A phenylalanine, flanked by glutamates and leucines, stood at the middle of a largely helical site on a bacterial RelE/ParE family toxin from a type II toxin-antitoxin system. This toxin was the target for an antibody Fv of 238 residues. All structures and effects described here came from computation, and none was measured by experiment.

Target sequence: MSGEQARYFPAAGLELEEAFEWYLERSLKAAEEFLLEIDRALAVIAAAPRIWPQFEAGTRRFVLRQFPYSIIFREADSAIEVVAVAHHKRRPRYWYHRLKS

Starting Fv: VH: EVQLLESGGGLVQPGGSLRLSCAASGFIVGYSRMSWVRQAPGKGLEWVSSISAILGTIYYADSVKGRFTISRDNSKNTLYLQMNSLRAEDTAVYYCARFSRRKGGEYSYSVVWGQGTTVTVSS VL: QAVLTQPASLSASPGASASLTCTLRSGLNVGGYQIYWYQQKPGSPPQYLLRYYSDSNKQQGSGVPSRFSGSKDASANAGILLISGLQSEDEADYYCMIILNKLLVFGGGTKLTVL

Predicted complex (target, then binder):
Amino acid sequence: MSGEQARYFPAAGLELEEAFEWYLERSLKAAEEFLLEIDRALAVIAAAPRIWPQFEAGTRRFVLRQFPYSIIFREADSAIEVVAVAHHKRRPRYWYHRLKS
Amino acid sequence: EVQLLESGGGLVQPGGSLRLSCAASGFIVGYSRMSWVRQAPGKGLEWVSSISAILGTIYYADSVKGRFTISRDNSKNTLYLQMNSLRAEDTAVYYCARFSRRKGGEYSYSVVWGQGTTVTVSS
Amino acid sequence: QAVLTQPASLSASPGASASLTCTLRSGLNVGGYQIYWYQQKPGSPPQYLLRYYSDSNKQQGSGVPSRFSGSKDASANAGILLISGLQSEDEADYYCMIILNKLLVFGGGTKLTVL
């Protein structure tokens, strides 16, 4: 069976799409490298989700190496939930409201 | 050059099925938000369905939910619309359209429209 | 309770101006939406004309003459397509569209006749 699949919060999925499109307007290669970095990051997260630094409100943060983005995630139901694909210049905790039940 | 070519329309009985295709060239279909829009004879434009870039999040108009399925095949660079349980009111020209982001960070419906494919549902 | 309302028809003389309206229903504020405009001639697919959010946030479609322009009338809660210097080839159907909660919503269209 393939590894665990990440599930995106709706707003996080839109953030991924928006970031990808921003890079695509500049360079197809950069856009594809961004997706590859996201995919690699999610695979690394899924392999050992709890080694990443605790962050806020029960989440953890993975900082991309080549792009000014972080993956804000949590573990839920034996899978990784992506709460945000956050550009480093966004306001702190701008995604916090997404965690309300 | 960005081009879209719809196919798969035809005459079908009520309750029947058809699959529409939209062959794309000049861009990668999985990297764009893609939509189906239809126009009944003598009527205006009606949005039918969309699929988002990358993650493939799907949206349907209420009039088609449960009967129509949008999909894409990135290896063939093709968008599809599977239409089941067809009704007379589904009779229309069906267009595929591309939504793209414009320079400067603003979303726009910078539209490449296909020529359309005609679906007629009649007994 | 249509989301977007357009007059069904409008007539204007060659060389004059036509002002086509796209009114949002109550509960929506035109100031918060990009208003997209499309032209359609018989037997052809729709063609993108322009979009308008504000004077600093707008876009003319490729090859669309500058005599086509967009604006908003906040008191009428409406987007406006202005066509100046009307020509006979401007006779067509005109549709507005907005994106509402990630869905595309079209107006009913206005048939413009150039007498």
């Amino acid at each position: 069976m393939s590894g665990e699949q990440a599930r995106y919060f709706p707003a996080a999925g839109l953030e991924l799409e928006e970031a990808f499109e921003w890079y695509l307007e500049r360079s197809l290669k950069a856009a594809e490298e961004f997706l590859l970095e996201i995919d690699r990051a999610l695979a690394v997260i899924a392999a050992a989700p709890r080694i990443w630094p605790q962050f806020e409100a029960g989440t953890r943060r993975f900082v991309l190496r080549q792009f000014p983005y972080s993956i804000i995630f949590r573990e839920a139901d034996s899978a990784i939930e992506v709460v945000a694909v956050a550009h480093h210049k966004r306001r702190p905790r701008y995604w916090y409201h997404r965690l309300k039940s | 050059e960005v081009q879209l070519l719809e196919s798969g329309g035809g005459l079908v009985q009520p309750g029947g099925s058809l699959r529409l295709s939209c062959a794309a060239s000049g861009f990668i279909v999985g990297y764009s938000r893609m939509s189906w829009v239809r126009q009944a004879p003598g009527k205006g434009l009606e949005w039918v369905s969309s699929i988002s870039a990358i993650l493939g999040t799907i949206y349907y108009a209420d009039s088609v939910k449960g009967r129509f399925t949008i999909s894409r095949d990135n290896s063939k660079n093709t968008l599809y619309l599977q239409m089941n349980s067809l009704r007379a009111e589904d009779t229309a020209v069906y267009y595929c359209a591309r939504f793209s982001r414009r320079k400067g960070g603003e979303y726009s419906y910078s539209v490449v429209w296909g020529q359309g494919t005609t679906v007629t549902v009649s007994s | 309770q249509a989301v977007l309302t357009q007059p069904a028809s409008l007539s204007a003389s060659p060389g004059a101006s036509a002002s086509l309206t796209c009114t949002l229903r109550s509960g929506l504020n035109v100031g918060g939406y990009q208003i997209y405009w499309y032209q359609q001639k018989p037997g052809s697919p729709p063609q993108y004309l322009l979009r308008y959010y504000s004077d600093s946030n707008k876009q003319q479609g490729s090859g669309v003459p500058s005599r086509f322009s967009g604006s908003k009338d906040a008191s009428a809660n409406a987007g406006i397509l202005l066509i100046s210097g009307l020509q006979s080839e401007d006779e067509a159907d005109y549709y507005c569209m907005i994106i509402l909660n990630k869905l595309l919503v079209f107006g009913g269209g206005t048939k413009l006749t150039v007498l």

Residues were numbered sequentially along each chain, and those of the antibody carry the label VH or VL. In the starting model, VH Tyr31 of CDR-H1 lay against target Phe20, Leu24, Leu28 and Glu32. In CDR-H2, VH Ala53 met target Glu17, VH Ile54 rested on target Phe20 and Leu35, and VH Leu55 covered target Tyr8, Gly13 and Leu16. VH Arg101 of CDR-H3 touched target Glu21 and formed a salt bridge with Glu25, while VL Lys102 of CDR-L3 reached target Leu14. Each candidate was built on the best design so far, called the template, and compared with it.

## Candidate 1: VH 54, 102 and 107

According to the model, mutating VH isoleucine 54 to lysine, arginine 102 to asparagine and tyrosine 107 to lysine likely diminished binding greatly. In the template, VH Ile54 sat against target Phe20 and Leu35, whereas in CDR-H3, VH Arg102 only grazed target Glu25 and VH Tyr107 had no consistent partner.

The candidate could not be placed reliably on the target, so its contacts were unknown. A charge introduced against a hydrophobic patch was a plausible cause, although the mutations were not separated. The template was kept.

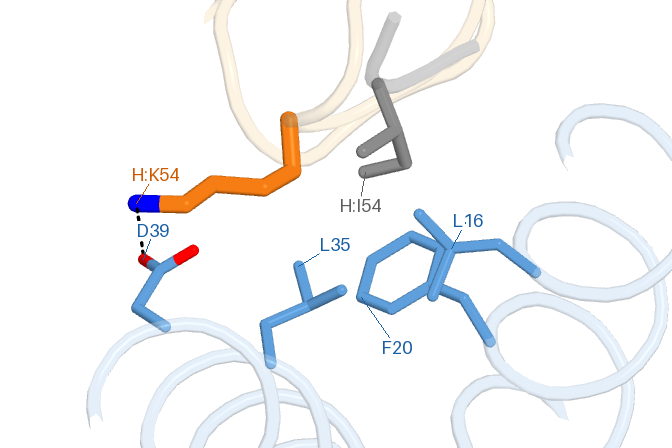
VH isoleucine 54 to lysine, with the old side chain in gray, the new one in orange, and target Leu16, Phe20, Leu35 and Asp39 in blue. In every panel, a dashed line is a polar contact in that particular model; the description keeps to bonds found in a majority of the models.

## Candidate 2: VH 54

In predicted binding, the VH isoleucine 54 to phenylalanine variant fell far short of the template. Isoleucine had fitted against target Phe20 and Leu35, but phenylalanine yielded no trustworthy arrangement of the complex. Hydrophobicity alone was apparently insufficient here, perhaps because a broad, rigid ring needed more room than a compact, branched side chain. The mutation was dropped.

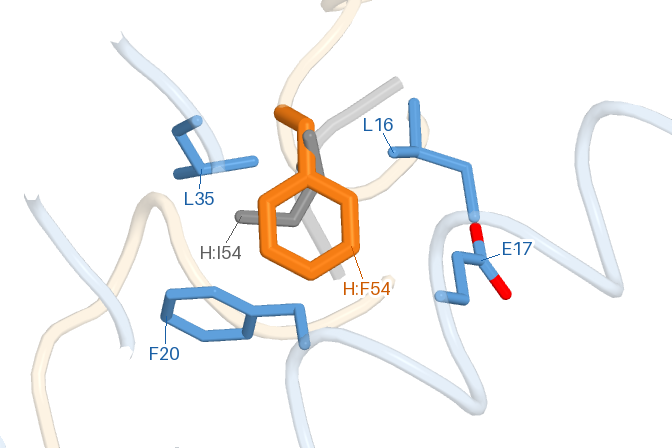
VH isoleucine 54 to phenylalanine, with target Leu16, Glu17, Phe20 and Leu35.

## Candidate 3: VH 54 and 102, VL 102

The computed verdict on VH isoleucine 54 to valine, VH arginine 102 to threonine and VL lysine 102 to arginine was a probable gain in affinity. Each position kept its partners: VH Val54 lay on target Phe20 and Leu35, VH Thr102 brushed target Glu25, and VL Arg102 met target Leu14.

Next to the threonine, however, the backbone of VH Lys103 gained a hydrogen bond to target Glu25. A small adjustment of CDR-H3 may therefore have helped, though no single mutation could be credited. All three were carried forward in the new template.

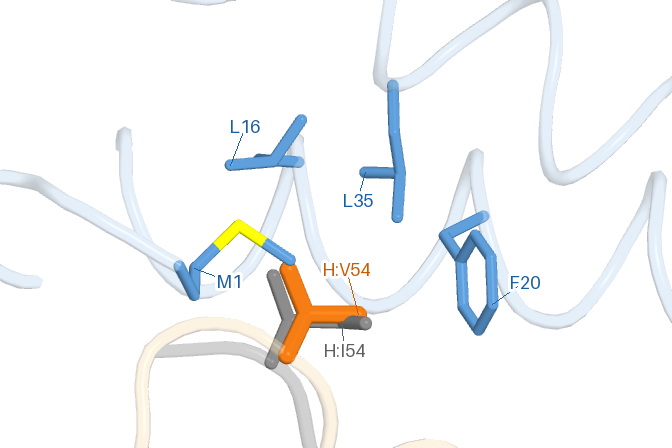
VH isoleucine 54 to valine, with target Met1, Leu16, Phe20 and Leu35.

## Candidate 4: VL 102

Computed against the template, VL arginine 102 to tyrosine was neutral for binding. Both side chains leaned on target Leu14. An aromatic ring could presumably supply nonpolar surface much as the hydrocarbon stem of arginine did, and the charge seemed to add little in this template. Arginine was retained.

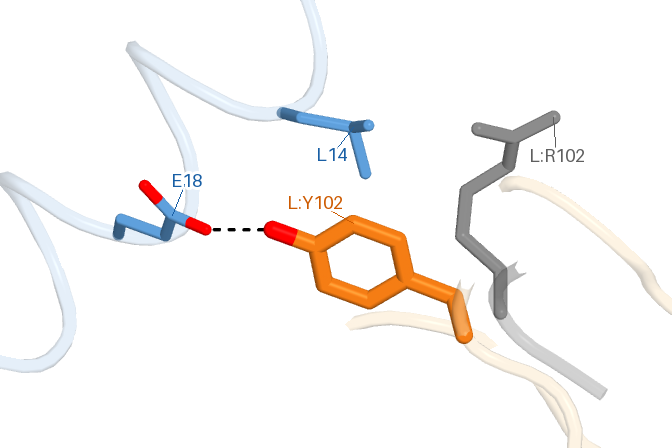
VL arginine 102 to tyrosine, with target Leu14 and Glu18.

## Candidate 5: VH 101

Predicted affinity for the VH arginine 101 to histidine variant went down. In this template, the arginine formed salt bridges with target Glu18 and Glu25 and lay along Glu21. Histidine kept only a glancing contact with target Glu21, and the backbone hydrogen bond from VH Lys103 to target Glu25 disappeared as well. Shorter and mostly uncharged at neutral pH, histidine probably could not span this acidic surface. The template stood.

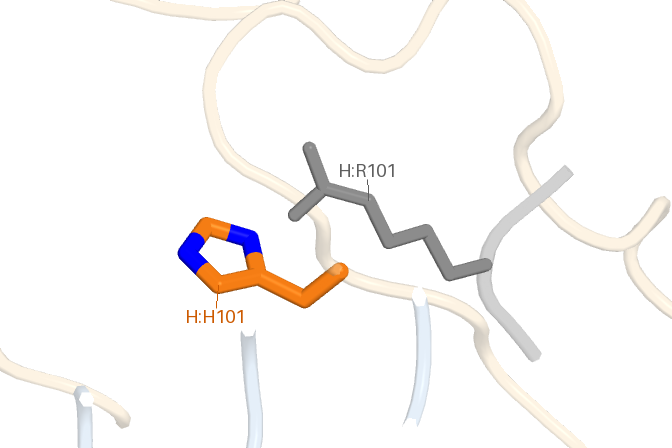
VH arginine 101 to histidine, with the old binder laid onto the new pose and no target residue near enough to draw.

## Candidate 6: VH 53

On mutation of VH alanine 53 to serine, affinity was expected to increase. Alanine had only skimmed target Glu17 and Glu21, whereas serine pressed against Glu21 and formed a hydrogen bond with it. The backbone of VH Leu55 also gained a hydrogen bond to target Glu17.

A hydroxyl offers a carboxylate a donor with very little added bulk, and here it may have helped seat CDR-H2 on the helix. This candidate became the template.

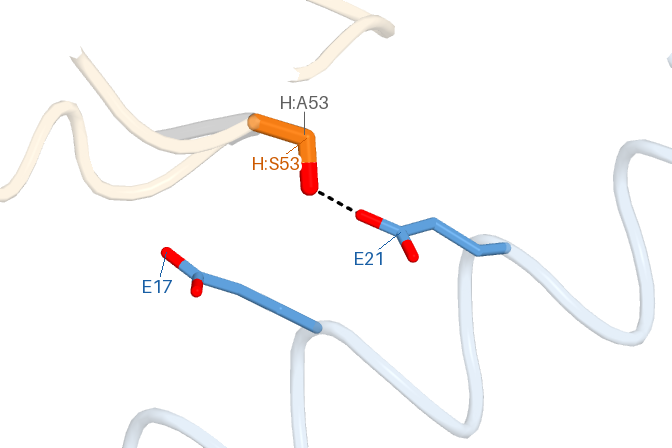
VH alanine 53 to serine, with target Glu17 and Glu21.

## Candidate 7: VH 54

The model indicated that VH valine 54 to isoleucine likely had no effect on binding. This return to the starting residue preserved the contacts with target Phe20 and Leu35. Both side chains branch at the beta carbon, and the patch seemed to accept either, which suggested that the gain in candidate 3 owed more to its other mutations. Valine stayed.

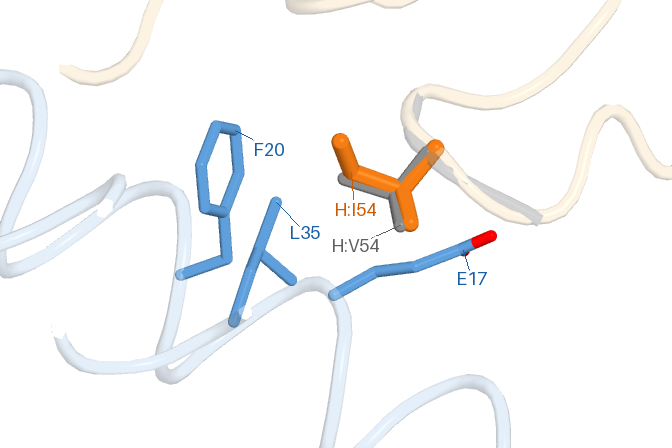
VH valine 54 to isoleucine, with target Glu17, Phe20 and Leu35.

## Candidate 8: VH 31, 33 and 109

The variant combining VH tyrosine 31 to phenylalanine, arginine 33 to threonine and tyrosine 109 to alanine greatly underperformed the template in modelled binding. VH Phe31 preserved the ring's packing but lost the hydrogen bond to target Glu32. Also in CDR-H1, the salt bridge from VH Arg33 to target Glu21 gave way to a faint touch by threonine.

In CDR-H3, VH Ala109 lacked the tyrosine's hydrogen bond to target Glu18, and VH Arg101 parted from target Trp22. Each mutation had deprived a glutamate of a polar partner, and the losses probably added up, in unknown proportions. None was kept.

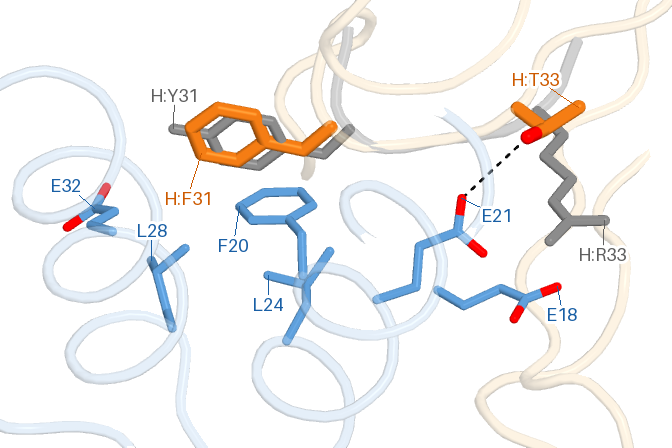
VH tyrosine 31 to phenylalanine and arginine 33 to threonine, with target Glu18, Phe20, Glu21, Leu24, Leu28 and Glu32.

## Candidate 9: VH 101

The prediction for VH arginine 101 to leucine read as a probable loss in affinity. Arginine had formed a salt bridge with target Glu18 while resting on Glu21 and Trp22. Leucine made only marginal contact with target Glu21 and Glu25. As with histidine, a shorter side chain without a firm positive charge seemed poorly suited to this surface, and the template was unchanged.

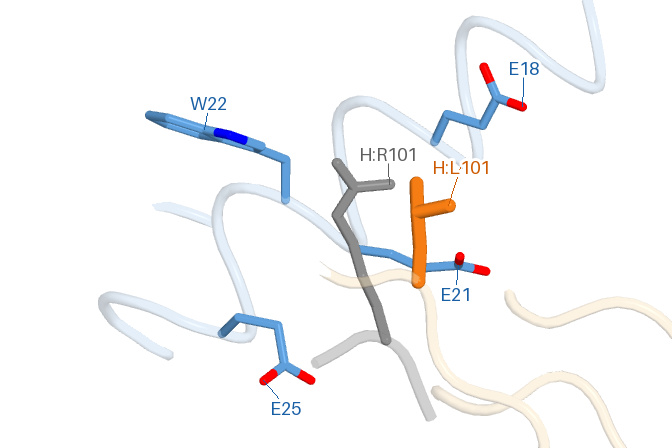
VH arginine 101 to leucine, with target Glu18, Glu21, Trp22 and Glu25.

## Candidate 10: VH 31, 54 and 55

For VH tyrosine 31 to asparagine, valine 54 to methionine and leucine 55 to isoleucine, the computed outcome was strongly negative for binding. The original residues had together covered much of the site's nonpolar surface: VH Tyr31 on target Phe20, Leu24 and Leu28, VH Val54 on target Phe20 and Leu35, and VH Leu55 on target Tyr8, Gly13 and Leu16.

No dependable model of the new complex emerged. Removing a ring while reshaping two aliphatic side chains may have spoiled the fit, but the loss could not be assigned to one position. The candidate was set aside.

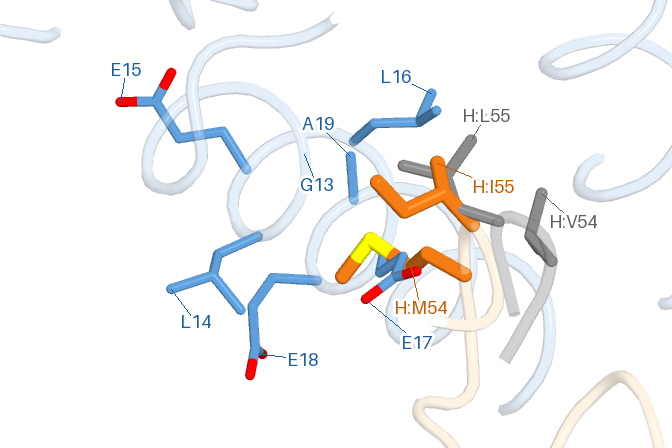
VH leucine 55 to isoleucine and valine 54 to methionine, with the variant laid onto the earlier design's pose beside target Gly13 through Ala19.

## Candidate 11: VH 31

Predicted affinity fell for VH tyrosine 31 to phenylalanine on its own. The ring still lay against target Phe20, Leu24, Leu28 and Glu32, but the hydrogen bond to Glu32 was gone. Because the residues differ only by a hydroxyl, this comparison pointed to the value of that bond. The loss was smaller than in candidate 8, implying that the other mutations there had added to the cost. Tyrosine was retained.

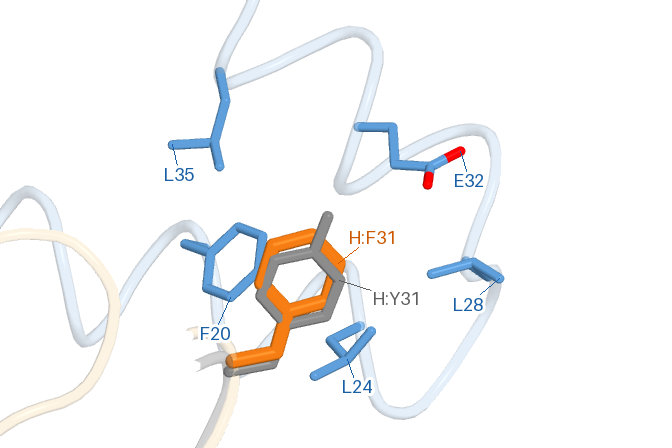
VH tyrosine 31 to phenylalanine, with target Phe20, Leu24, Leu28, Glu32 and Leu35.

## Candidate 12: VH 110

With VH serine 110 to glutamate, affinity was expected to stay about level. Neither residue at this CDR-H3 position made lasting contact with the target. The added negative charge was presumably too far from the acidic site to matter, and the mutation was not adopted.

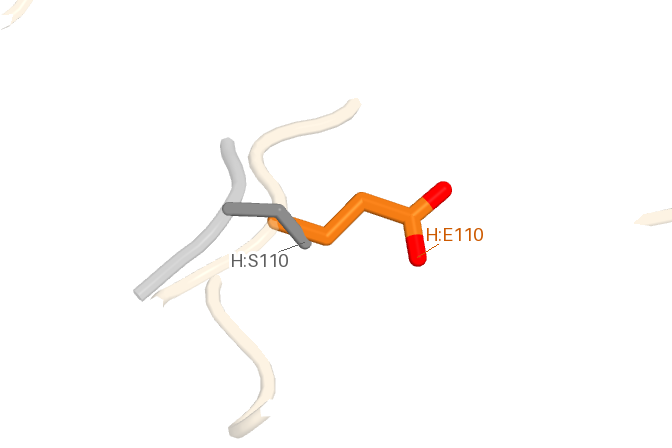
VH serine 110 to glutamate, with no target residue close enough to be shown.

## Candidate 13: VH 33

By the model's account, VH arginine 33 to tyrosine likely weakened binding. Arginine had lain against target Glu21 and formed a salt bridge with it, while tyrosine found no stable partner. VH Ser53 also lost its packing against that glutamate. The arginine thus appeared both to complement the target's charge and to support the neighbouring loop, and it remained in the template.

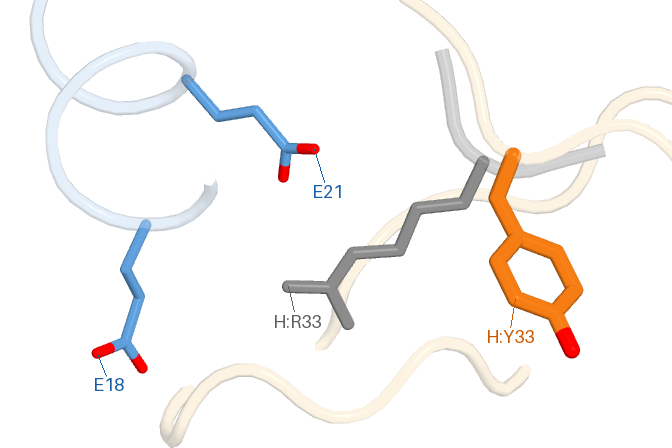
VH arginine 33 to tyrosine, with target Glu18 and Glu21.

## Candidate 14: VH 99

The VH phenylalanine 99 to isoleucine variant outperformed the template in predicted binding. This CDR-H3 position had no persistent target contact before or after, so its own contacts did not explain the result.

In the other chain, however, VL Arg102 gained salt bridges with target Glu18 and Glu21. The smaller side chain may have let the loops settle differently, bringing that arginine toward the glutamates. This candidate became the template.

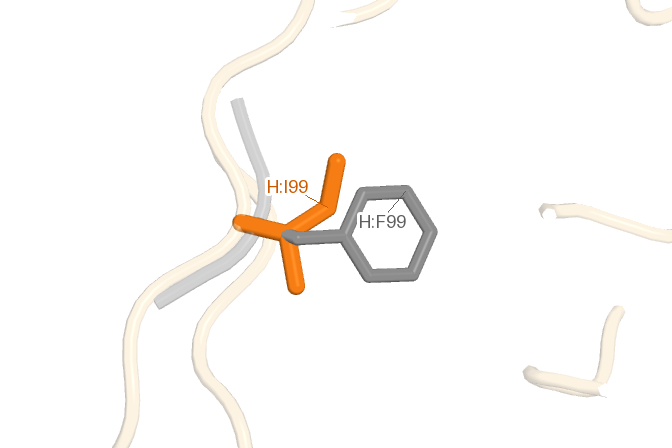
VH phenylalanine 99 to isoleucine, with no target residue within drawing distance.

## Candidate 15: VH 110, VL 28 and 100

The computed reading of VH serine 110 to glutamate, VL leucine 28 to isoleucine and VL leucine 100 to histidine was that they probably made no real difference to affinity. These positions, in CDR-H3, CDR-L1 and CDR-L3 respectively, did not steadily engage the target in either design. That was consistent with their tolerance of the mutations, and the template was kept.

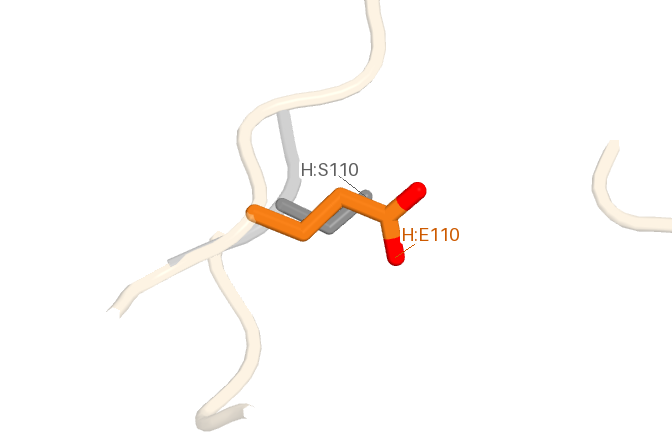
VH serine 110 to glutamate, with no target residue near enough to appear.

## Candidate 16: VH 101

Relative to the template, VH arginine 101 to tryptophan was computed to be unfavourable for binding. Here the arginine rested on target Trp22, close to the like charge of target Arg26. Tryptophan removed that possible repulsion but lay against target Glu21 and Glu25 instead.

Since the arginine had no salt bridge in this template, a broken ion pair could not explain the loss. A bulky, neutral ring may simply have suited the acidic surroundings less well than a long, flexible cation. Arginine stayed.

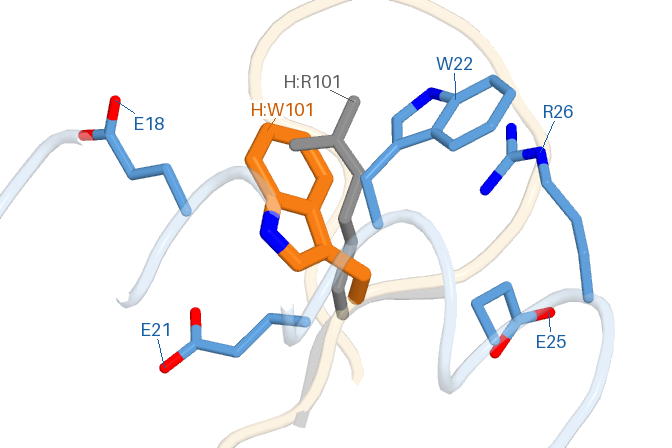
VH arginine 101 to tryptophan, with target Glu18, Glu21, Trp22, Glu25 and Arg26.

## Candidate 17: VH 54

Predicted affinity for VH valine 54 to isoleucine, now tested alongside VH Ile99, stayed about the same. Either residue again contacted target Phe20 and Leu35, so the patch still seemed indifferent to one extra carbon. Valine was retained.

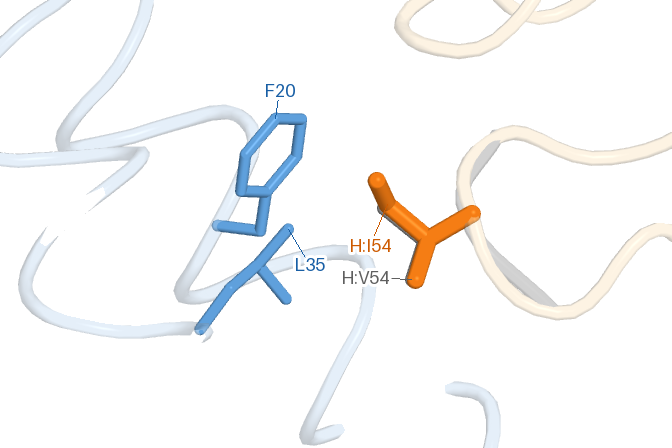
VH valine 54 to isoleucine, with target Phe20 and Leu35.

## The resulting design

Candidate 14 was the best overall and ranked far above the start in predicted binding. It carried VH alanine 53 to serine, isoleucine 54 to valine, phenylalanine 99 to isoleucine and arginine 102 to threonine, together with VL lysine 102 to arginine.

Final Fv: VH: EVQLLESGGGLVQPGGSLRLSCAASGFIVGYSRMSWVRQAPGKGLEWVSSISSVLGTIYYADSVKGRFTISRDNSKNTLYLQMNSLRAEDTAVYYCARISRTKGGEYSYSVVWGQGTTVTVSS VL: QAVLTQPASLSASPGASASLTCTLRSGLNVGGYQIYWYQQKPGSPPQYLLRYYSDSNKQQGSGVPSRFSGSKDASANAGILLISGLQSEDEADYYCMIILNRLLVFGGGTKLTVL

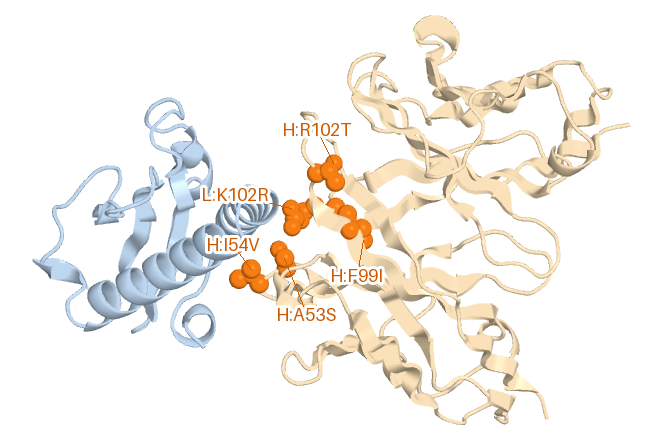
The whole final complex, with the target in pale blue, the binder in pale orange, and side chains that differ from the start as orange spheres.

Around target Phe20, the predictions favoured closely fitted hydrophobic side chains. These were tyrosine at VH 31, with its hydroxyl reaching target Glu32, and valine or isoleucine at VH 54. VH Leu55 covered the adjoining surface, although it was never varied alone.

Along the target's glutamates, the predictions favoured hydrogen bond donors and long, positively charged side chains. VH Ser52 bonded to target Glu17, VH Ser53 and Arg33 engaged target Glu21, and VL Arg102 paired with target Glu17, Glu18 and Glu21 in the final model. Isoleucine was preferred to phenylalanine at VH 99, apparently through an indirect effect. At VH 101, arginine ranked above every replacement tried, even though its partners shifted between models.

The changes to avoid, by the same predictions, were a bulky ring at VH 54 and probably a charge there, loss of the hydroxyl at VH 31, replacement of the arginine at VH 33 or 101, and reshaping several hydrophobic contacts at once.